Client: The target is a DUF3263-like protein from Pontimonas, possibly just one domain of it: MSPFAAGAVPPHDSDHTSSSALSDDDISLLECEREVWGAGAMKEQVVFERFGLSLPVYYQRLYRVCHSQAALEYDSALVHHILDTADQVTTQRLAKTLRREGR

The starting design is a 74-residue minibinder: MEKKISKGLFAFIISGEPSDEAFDEYFKKKFGPLNEENVEKFAEFALGLSEEDFEKLLKDIEKEIEKILEKRLQ

Predicted structure:
Amino acid sequence: MSPFAAGAVPPHDSDHTSSSALSDDDISLLECEREVWGAGAMKEQVVFERFGLSLPVYYQRLYRVCHSQAALEYDSALVHHILDTADQVTTQRLAKTLRREGR
Amino acid sequence: MEKKISKGLFAFIISGEPSDEAFDEYFKKKFGPLNEENVEKFAEFALGLSEEDFEKLLKDIEKEIEKILEKRLQ
Repeated sequence: MSPFAAGAVPPHDSDHTSSSALSDDDISLLECEREVWGAGAMKEQVVFERFGLSLPVYYQRLYRVCHSQAALEYDSALVHHILDTADQVTTQRLAKTLRREGR
Repeated sequence: MEKKISKGLFAFIISGEPSDEAFDEYFKKKFGPLNEENVEKFAEFALGLSEEDFEKLLKDIEKEIEKILEKRLQ
């Protein structure tokens, strides 16, 4: 009889909040977005100085982080604020396009 | 639920474009009607690219927008 079922012990509860997938780099991205919220042109300069990243790559990484459960556990209010703002921009744009096309 | 994809990269991209109308024309040509489903698929596609390919995508968009704007001046 193979004991493979015995090796499937559920993961320990201790890893849930401290760490799972959220690296120090991921935290730095989230905290940077909090700091530069509404900074306009200065955001690009801050991001480059802090990370050496272009804005496209910065946001690609940021939104990948925002899809993780670890980010929600780190600061759900921040993650929702970031995502809600993107939703508002998108919704307003889709409404504008529909109005124009509905002539 | 967990399959919900942030529209964040779409929001980022359209915020940097000089002409909403030209971008909408580009988007329809490349991806189809501008609706929530296609926007989500576009954002998922962009999110899954390598960093190099994502930057290339943005440059390609810029070039296509320039072509659309040039054609409208003729």

What is the site like?

Consultant: It is helical. One stretch of the target, P56 to H67, mixes greasy and polar side chains. Another, L83 to E101, includes L94 and the basic R93, K96 and R100. Every structure here is computed, and every binding verdict comes from prediction, not measurement. Each trial alters the incumbent, the best design so far.

Client: Trial 1 makes S6I, E36I, L47T and E51W in the binder. On the target, S6 touches H67, E36 touches L94, L47 lies against Y63 and R64, and E51 meets V57 and pairs with R61. What's the likely effect?

Consultant: Likely a large loss in binding. No reliable pose emerges, so the new contacts are unknown. Shrinking L47 and removing the E51 charge are plausible causes.

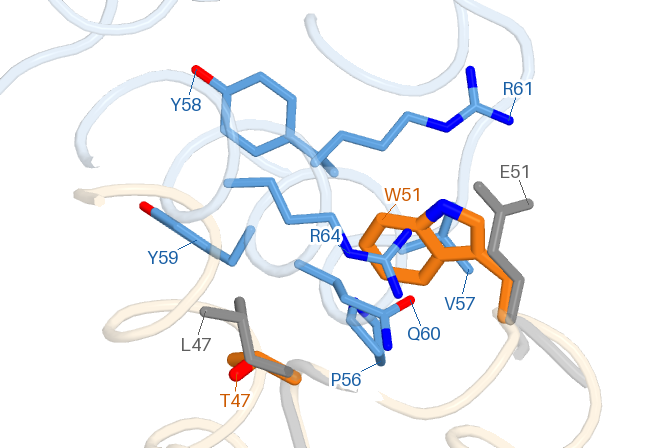
E51W and L47T laid onto the earlier pose near target V57, R61 and R64, with old side chains gray, new ones orange and target residues blue. Throughout, dashed lines are the polar contacts of just the one model drawn; the description keeps to bonds found in a majority of the models.

Client: Trial 2 makes S6P, F12Y and L34F. S6 hydrogen-bonds through the backbone to target H67, F12 rests on target L55, P56 and Y59, and L34 on target L94 and T97. Improvement or regression?

Consultant: A large predicted regression. P6 loses its bond, Y12 shifts to the target's Y59, Y63 and A86, and F34 keeps the same partners. Proline and the bigger rings may unsettle the fit.

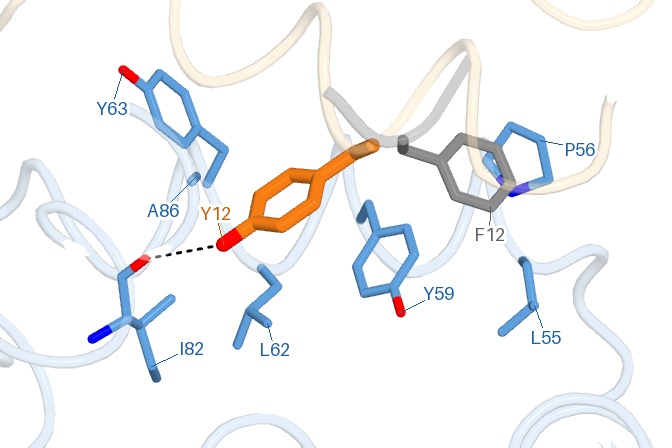
F12Y with target L55, P56, Y59 and Y63.

Client: Trial 3 makes I5A, G16A and P33E. I5 grazes target H67, and the others have no lasting contact. True or false: this would cost some binding.

Consultant: False; it is predicted to gain binding, and becomes the incumbent. The contacts stay the same and don't explain it. Alanine may steady the binder's first helix better than glycine.

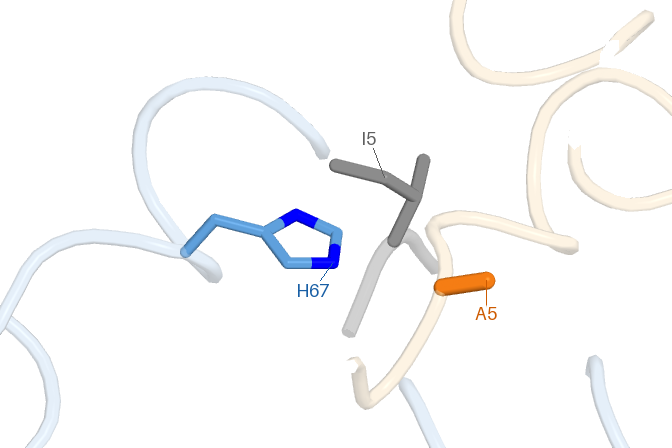
I5A beside target H67.

Client: Trial 4 makes K28R, E51D and E55R. K28 pairs with target E101, E51 with target R61, and E55 hydrogen-bonds to target S54. Both glutamates touch target V57. What should we expect?

Consultant: Likely a large loss in binding. Both salt bridges survive, but the shorter D51 leaves the target's V57, and R55 brings positive charge near its R61. Repulsion probably contributes.

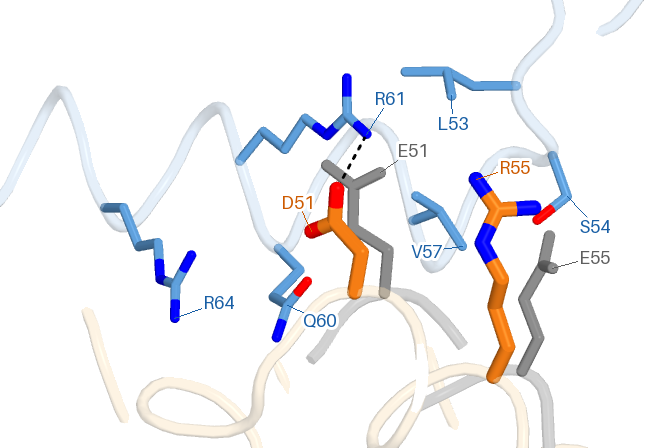
E51D and E55R near target S54, V57 and R61.

Client: Trial 5 makes E21I, E36L, G48E and L49N. On the target, E21 pairs with R100, E36 touches L94, G48 brushes R64, and the L49 backbone bonds to Q60 and R64. Better or worse?

Consultant: Much worse, by prediction. I21 cannot form the salt bridge, while the other changed positions keep their contacts. That lost charge may matter, as may losing a leucine that could support the binder's loop.

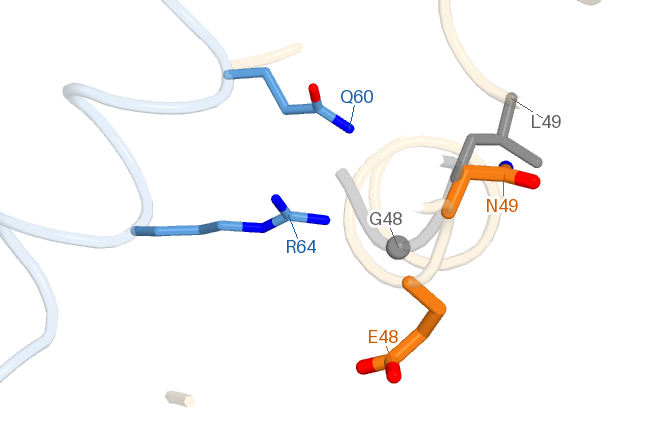
L49N and G48E with target Q60 and R64.

Client: Trial 6 makes A11L, L34V, G48S and F54L. On the target, A11 touches A86 and V89, L34 touches L94 and T97, G48 skims R64, and F54 covers P56 and Q60. True or false: binding would suffer.

Consultant: True, a great deal of predicted binding is lost. V34 no longer reaches the target's L94, and binder L9 leaves target Y63. The other changed positions keep their partners, so no culprit is clear.

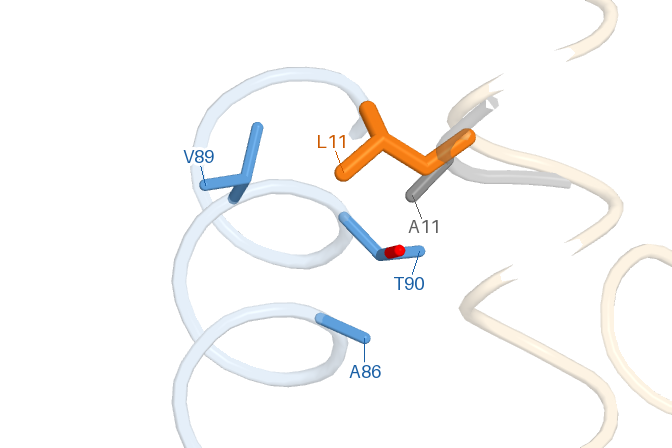
A11L with target A86, V89 and T90.

Client: Trial 7 makes F12E, G48S, K59E and K67E. F12 sits on target L55, P56 and Y59, G48 skims target R64, and neither lysine has a regular partner. The likely effect?

Consultant: Likely a loss in binding. E12 lies against the target's Y59 and Y63, hydrogen-bonding to the latter. Holding a charge among those rings may cost more than the bond returns.

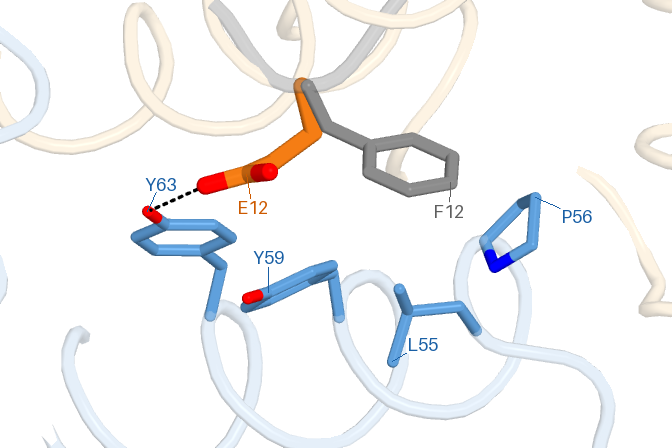
F12E near target Y59 and Y63.

Client: Trial 8 makes D24M, L47F and E51K. On the target, D24 bridges R93 and R100 and bonds to T97, L47 nestles against Q60, Y63 and R64, and E51 meets V57 and R61. Improvement or regression?

Consultant: A large computed regression. The pose shifts, M24 and K51 disengage, and F47 reaches target H67 but loses its backbone bond to target R64. Removing acids that face arginines probably hurts.

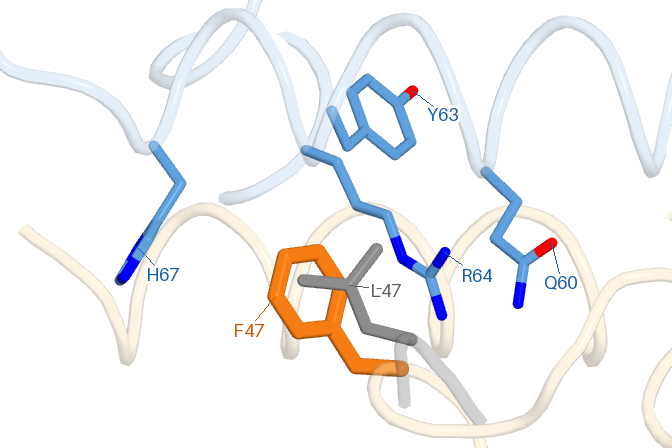
L47F with target Y63, R64 and H67.

Client: Trial 9 makes A11L, L34V, F54L and L57F. The first three start from the same contacts as in trial 6, and binder L57 has no steady hold on the target. True or false: this would cost binding.

Consultant: True, predicted binding falls sharply. L54 adds target V57, but V34 again leaves target L94, and binder L9 leaves target Y63. The shared changes may fit poorly together in this design.

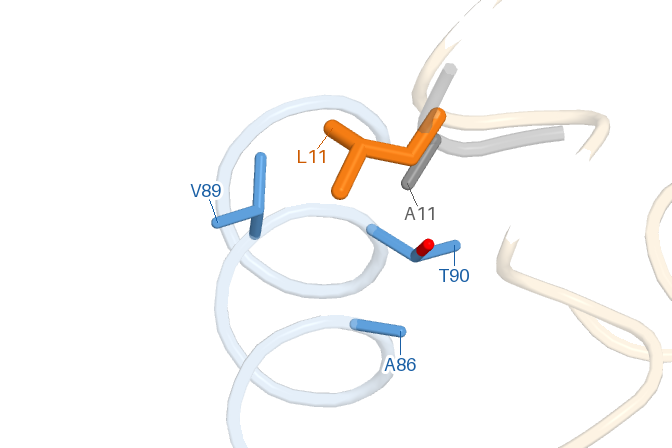
A11L beside target A86 and V89.

Client: Trial 10 makes L34I, A46F, F54M and L58E. On the target, L34 touches L94 and T97, the A46 backbone bonds to Q60, F54 covers P56 and Q60, and L58 rests on P56. What's likely?

Consultant: Likely a large loss in binding. I34 leaves the target's L94, F46 keeps its bond, M54 adds target V57, and E58 bonds to target S54. A charge against the target's nonpolar P56 may be unwelcome.

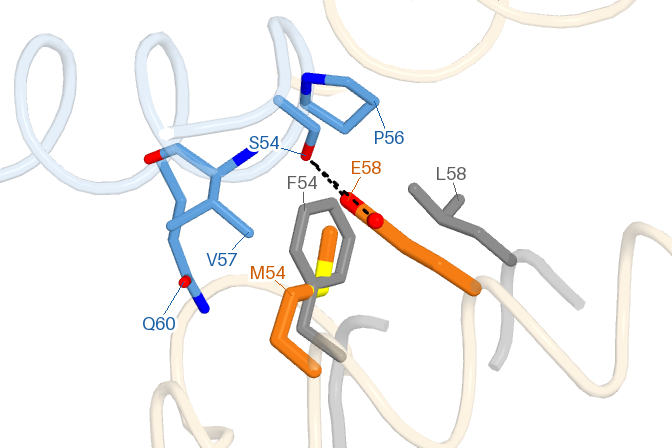
F54M and L58E around target S54, P56 and V57.

Client: Trial 11 makes E17Q, E36F and E51M. E17 has no lasting contact, E36 touches target L94, and E51 meets target V57 and R61. Is it ahead of the incumbent or behind?

Consultant: Predicted to be behind. F36 and M51 preserve the packing, but the salt bridge to the target's R61 goes. Packing alone probably cannot replace it.

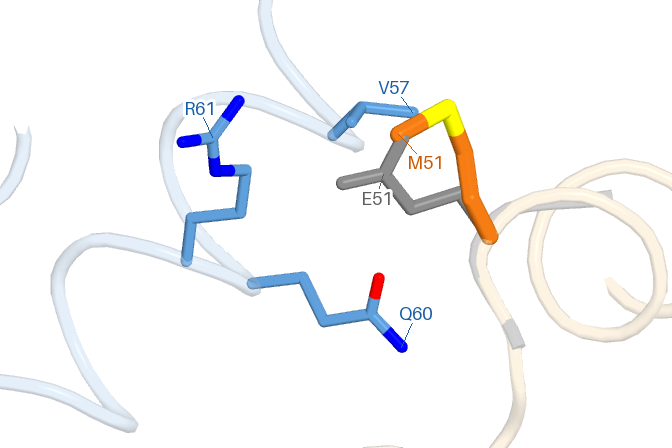
E51M with target V57 and R61.

Client: Trial 12 makes A11L, F12Q, I14S and L34V. On the target, A11 touches A86 and V89, F12 touches L55, P56 and Y59, I14 touches V89 and R93, and L34 touches L94 and T97. True or false: binding would drop.

Consultant: False; it gains predicted binding and becomes the incumbent. Q12 lies against target Y59 and Y63, bonding to Y63 as E12 did, but without a charge. L11 keeps target V89, V34 keeps target T97, and S14 only grazes target R93. Binder F10 moves onto the target's R93 and L94, perhaps using room the smaller side chains leave. A11L and L34V also appeared in losing variants, so the credit belongs to the set.

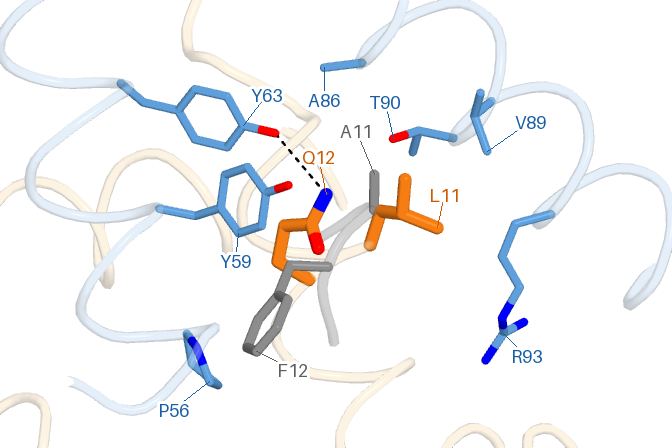
F12Q and A11L with target Y59, Y63 and V89.

Client: Trial 13 makes V39A, F54L and R72L. V39 touches target L94, F54 covers target P56, V57 and Q60, and R72 has no regular partner. The likely effect?

Consultant: Likely no real change in binding, so the incumbent stays. A39 still reaches the target's L94, and L54 keeps its V57 and Q60 while leaving P56. Leucine seems large enough in this setting.

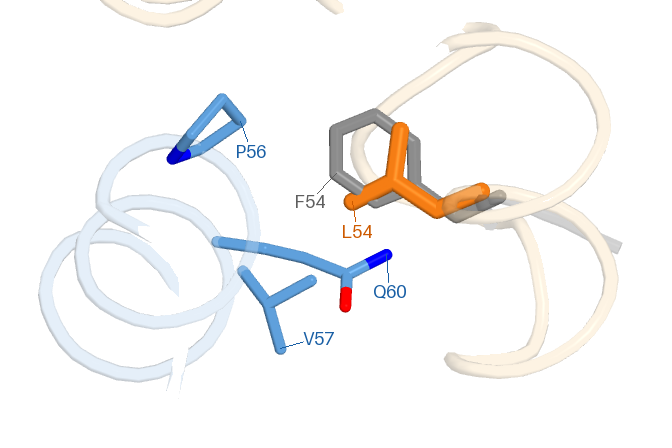
F54L with target P56, V57 and Q60.

Client: Trial 14 makes E2S, V39A and D60E. Of these, only V39 has a steady contact, with target L94. Improvement or regression?

Consultant: Neither; it is predicted to perform on par, and is not kept. A39 holds its contact, so alanine apparently suffices. Binder K4 and K7 gain salt bridges to target D84 and D87, without evident net benefit.

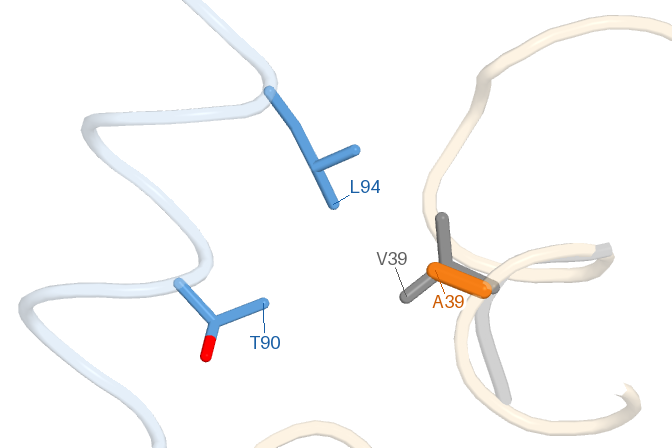
V39A near target T90 and L94.

Client: Trial 15 makes S14F, V39A and F54V. On the target, S14 grazes R93, V39 touches L94, and F54 spans P56, V57 and Q60. True or false: binding would weaken.

Consultant: True, much predicted binding is lost. V54 keeps only target P56, F14 finds no partner, and binder F10 leaves target R93. Since V39A was tolerated earlier, the short valine or bulky phenylalanine is more suspect.

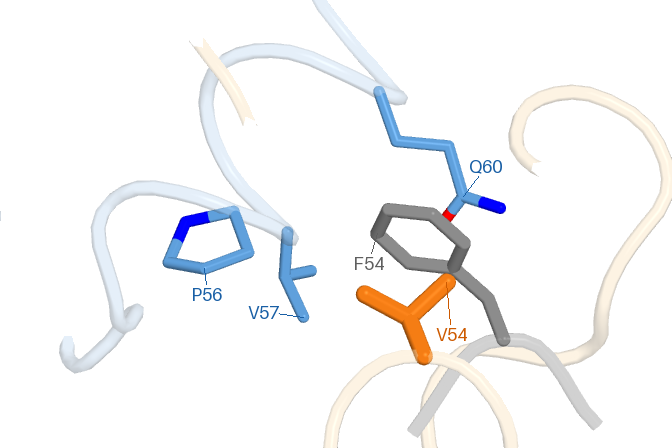
F54V with target P56, V57 and Q60.

Client: Trial 16 makes M1F, K7L, E36R and L47T. M1 has no lasting contact. On the target, K7 meets D87 and T90, E36 skims T91 and L94, and L47 lies against Q60, Y63 and R64. What's likely?

Consultant: Likely a large loss in binding, although F1 reaches target R64 and R36 bonds to target D87 and T91. L7 leaves D87, T47 keeps only its backbone bond, and Q12 stops bonding to target Y63. Losing the leucine's packing is a plausible cause.

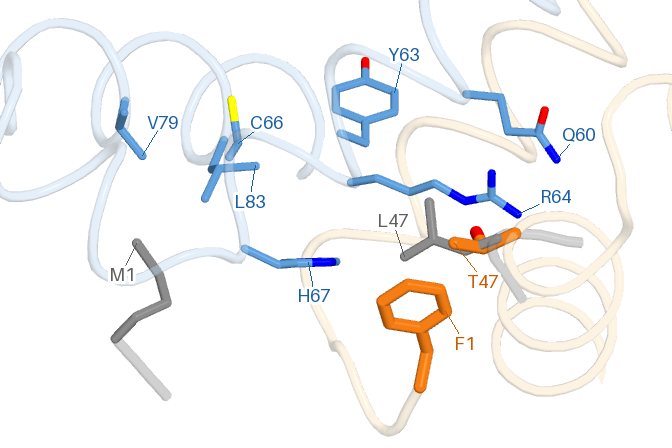
L47T and M1F near target Q60, Y63 and R64.

Client: Trial 17 makes S6A, K7Y, S50V and L58N. On the target, S6 brushes Y63, H67 and L83, K7 meets D87 and T90, S50 skims Q60 and R64, and L58 rests on P56. Improvement or regression?

Consultant: A predicted regression. Y7 and N58 keep their partners, while A6 and V50 disengage. Binder F10 and V39 leave the target's L94, and Q12 loses its hydrogen bond, which may explain the decline.

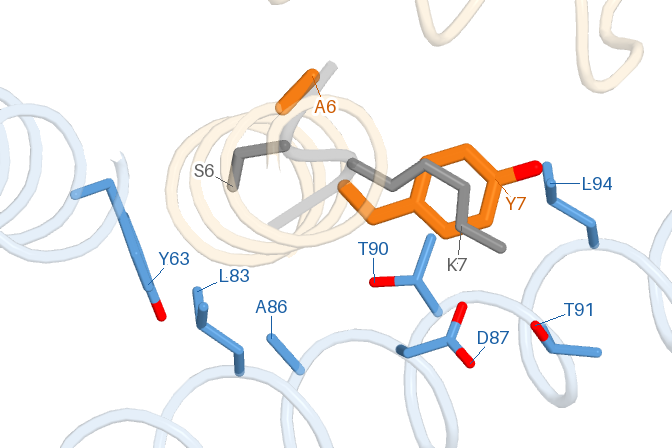
K7Y and S6A near target Y63, D87 and T90.

Client: Which design comes out best?

Consultant: The trial 12 design, carrying I5A, G16A, P33E, A11L, F12Q, I14S and L34V. It is predicted to bind better than the start, with a confidently modelled interface: MEKKASKGLFLQISSAEPSDEAFDEYFKKKFGEVNEENVEKFAEFALGLSEEDFEKLLKDIEKEIEKILEKRLQ

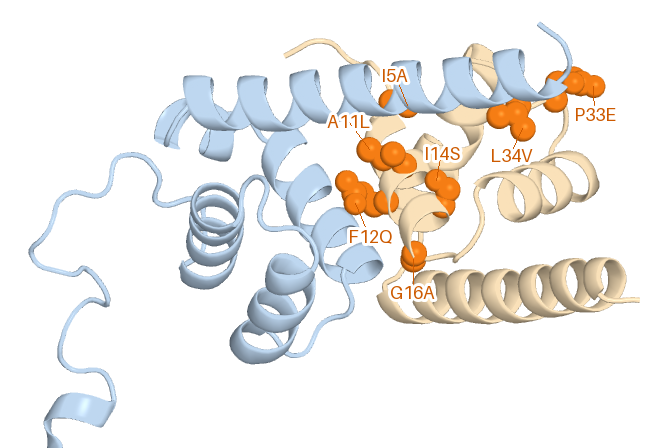
The final complex, with the target pale blue, the binder pale orange and side chains that differ from the start as orange spheres.

Client: So what does this target want?

Consultant: Every trial combines changes, so single positions are judged by inference. The predictions favor acids facing the target's basic residues: binder D20, E21 and D24 opposite R93, K96 and R100, and E51 opposite R61. Binder K28 complements target E101.

They also favor nonpolar packing: binder L9 and L47 around target Q60 and Y63, F10 on target R93 and L94, L11 on target V89, and L58 on target P56. Binder position 54 suits phenylalanine, or leucine in the final setting. Neutral, polar Q12 bonds to target Y63, alongside small residues at binder positions 14 and 34. The backbone of binder A46, L47 and L49 holds target Q60 and R64.

The predictions argue against removing those acids, placing positive charge near target R61, swapping binder L47 for threonine or phenylalanine, putting valine at 54, or making 58 polar. Extra contacts at the edges do not appear to make up for disturbing this central fit.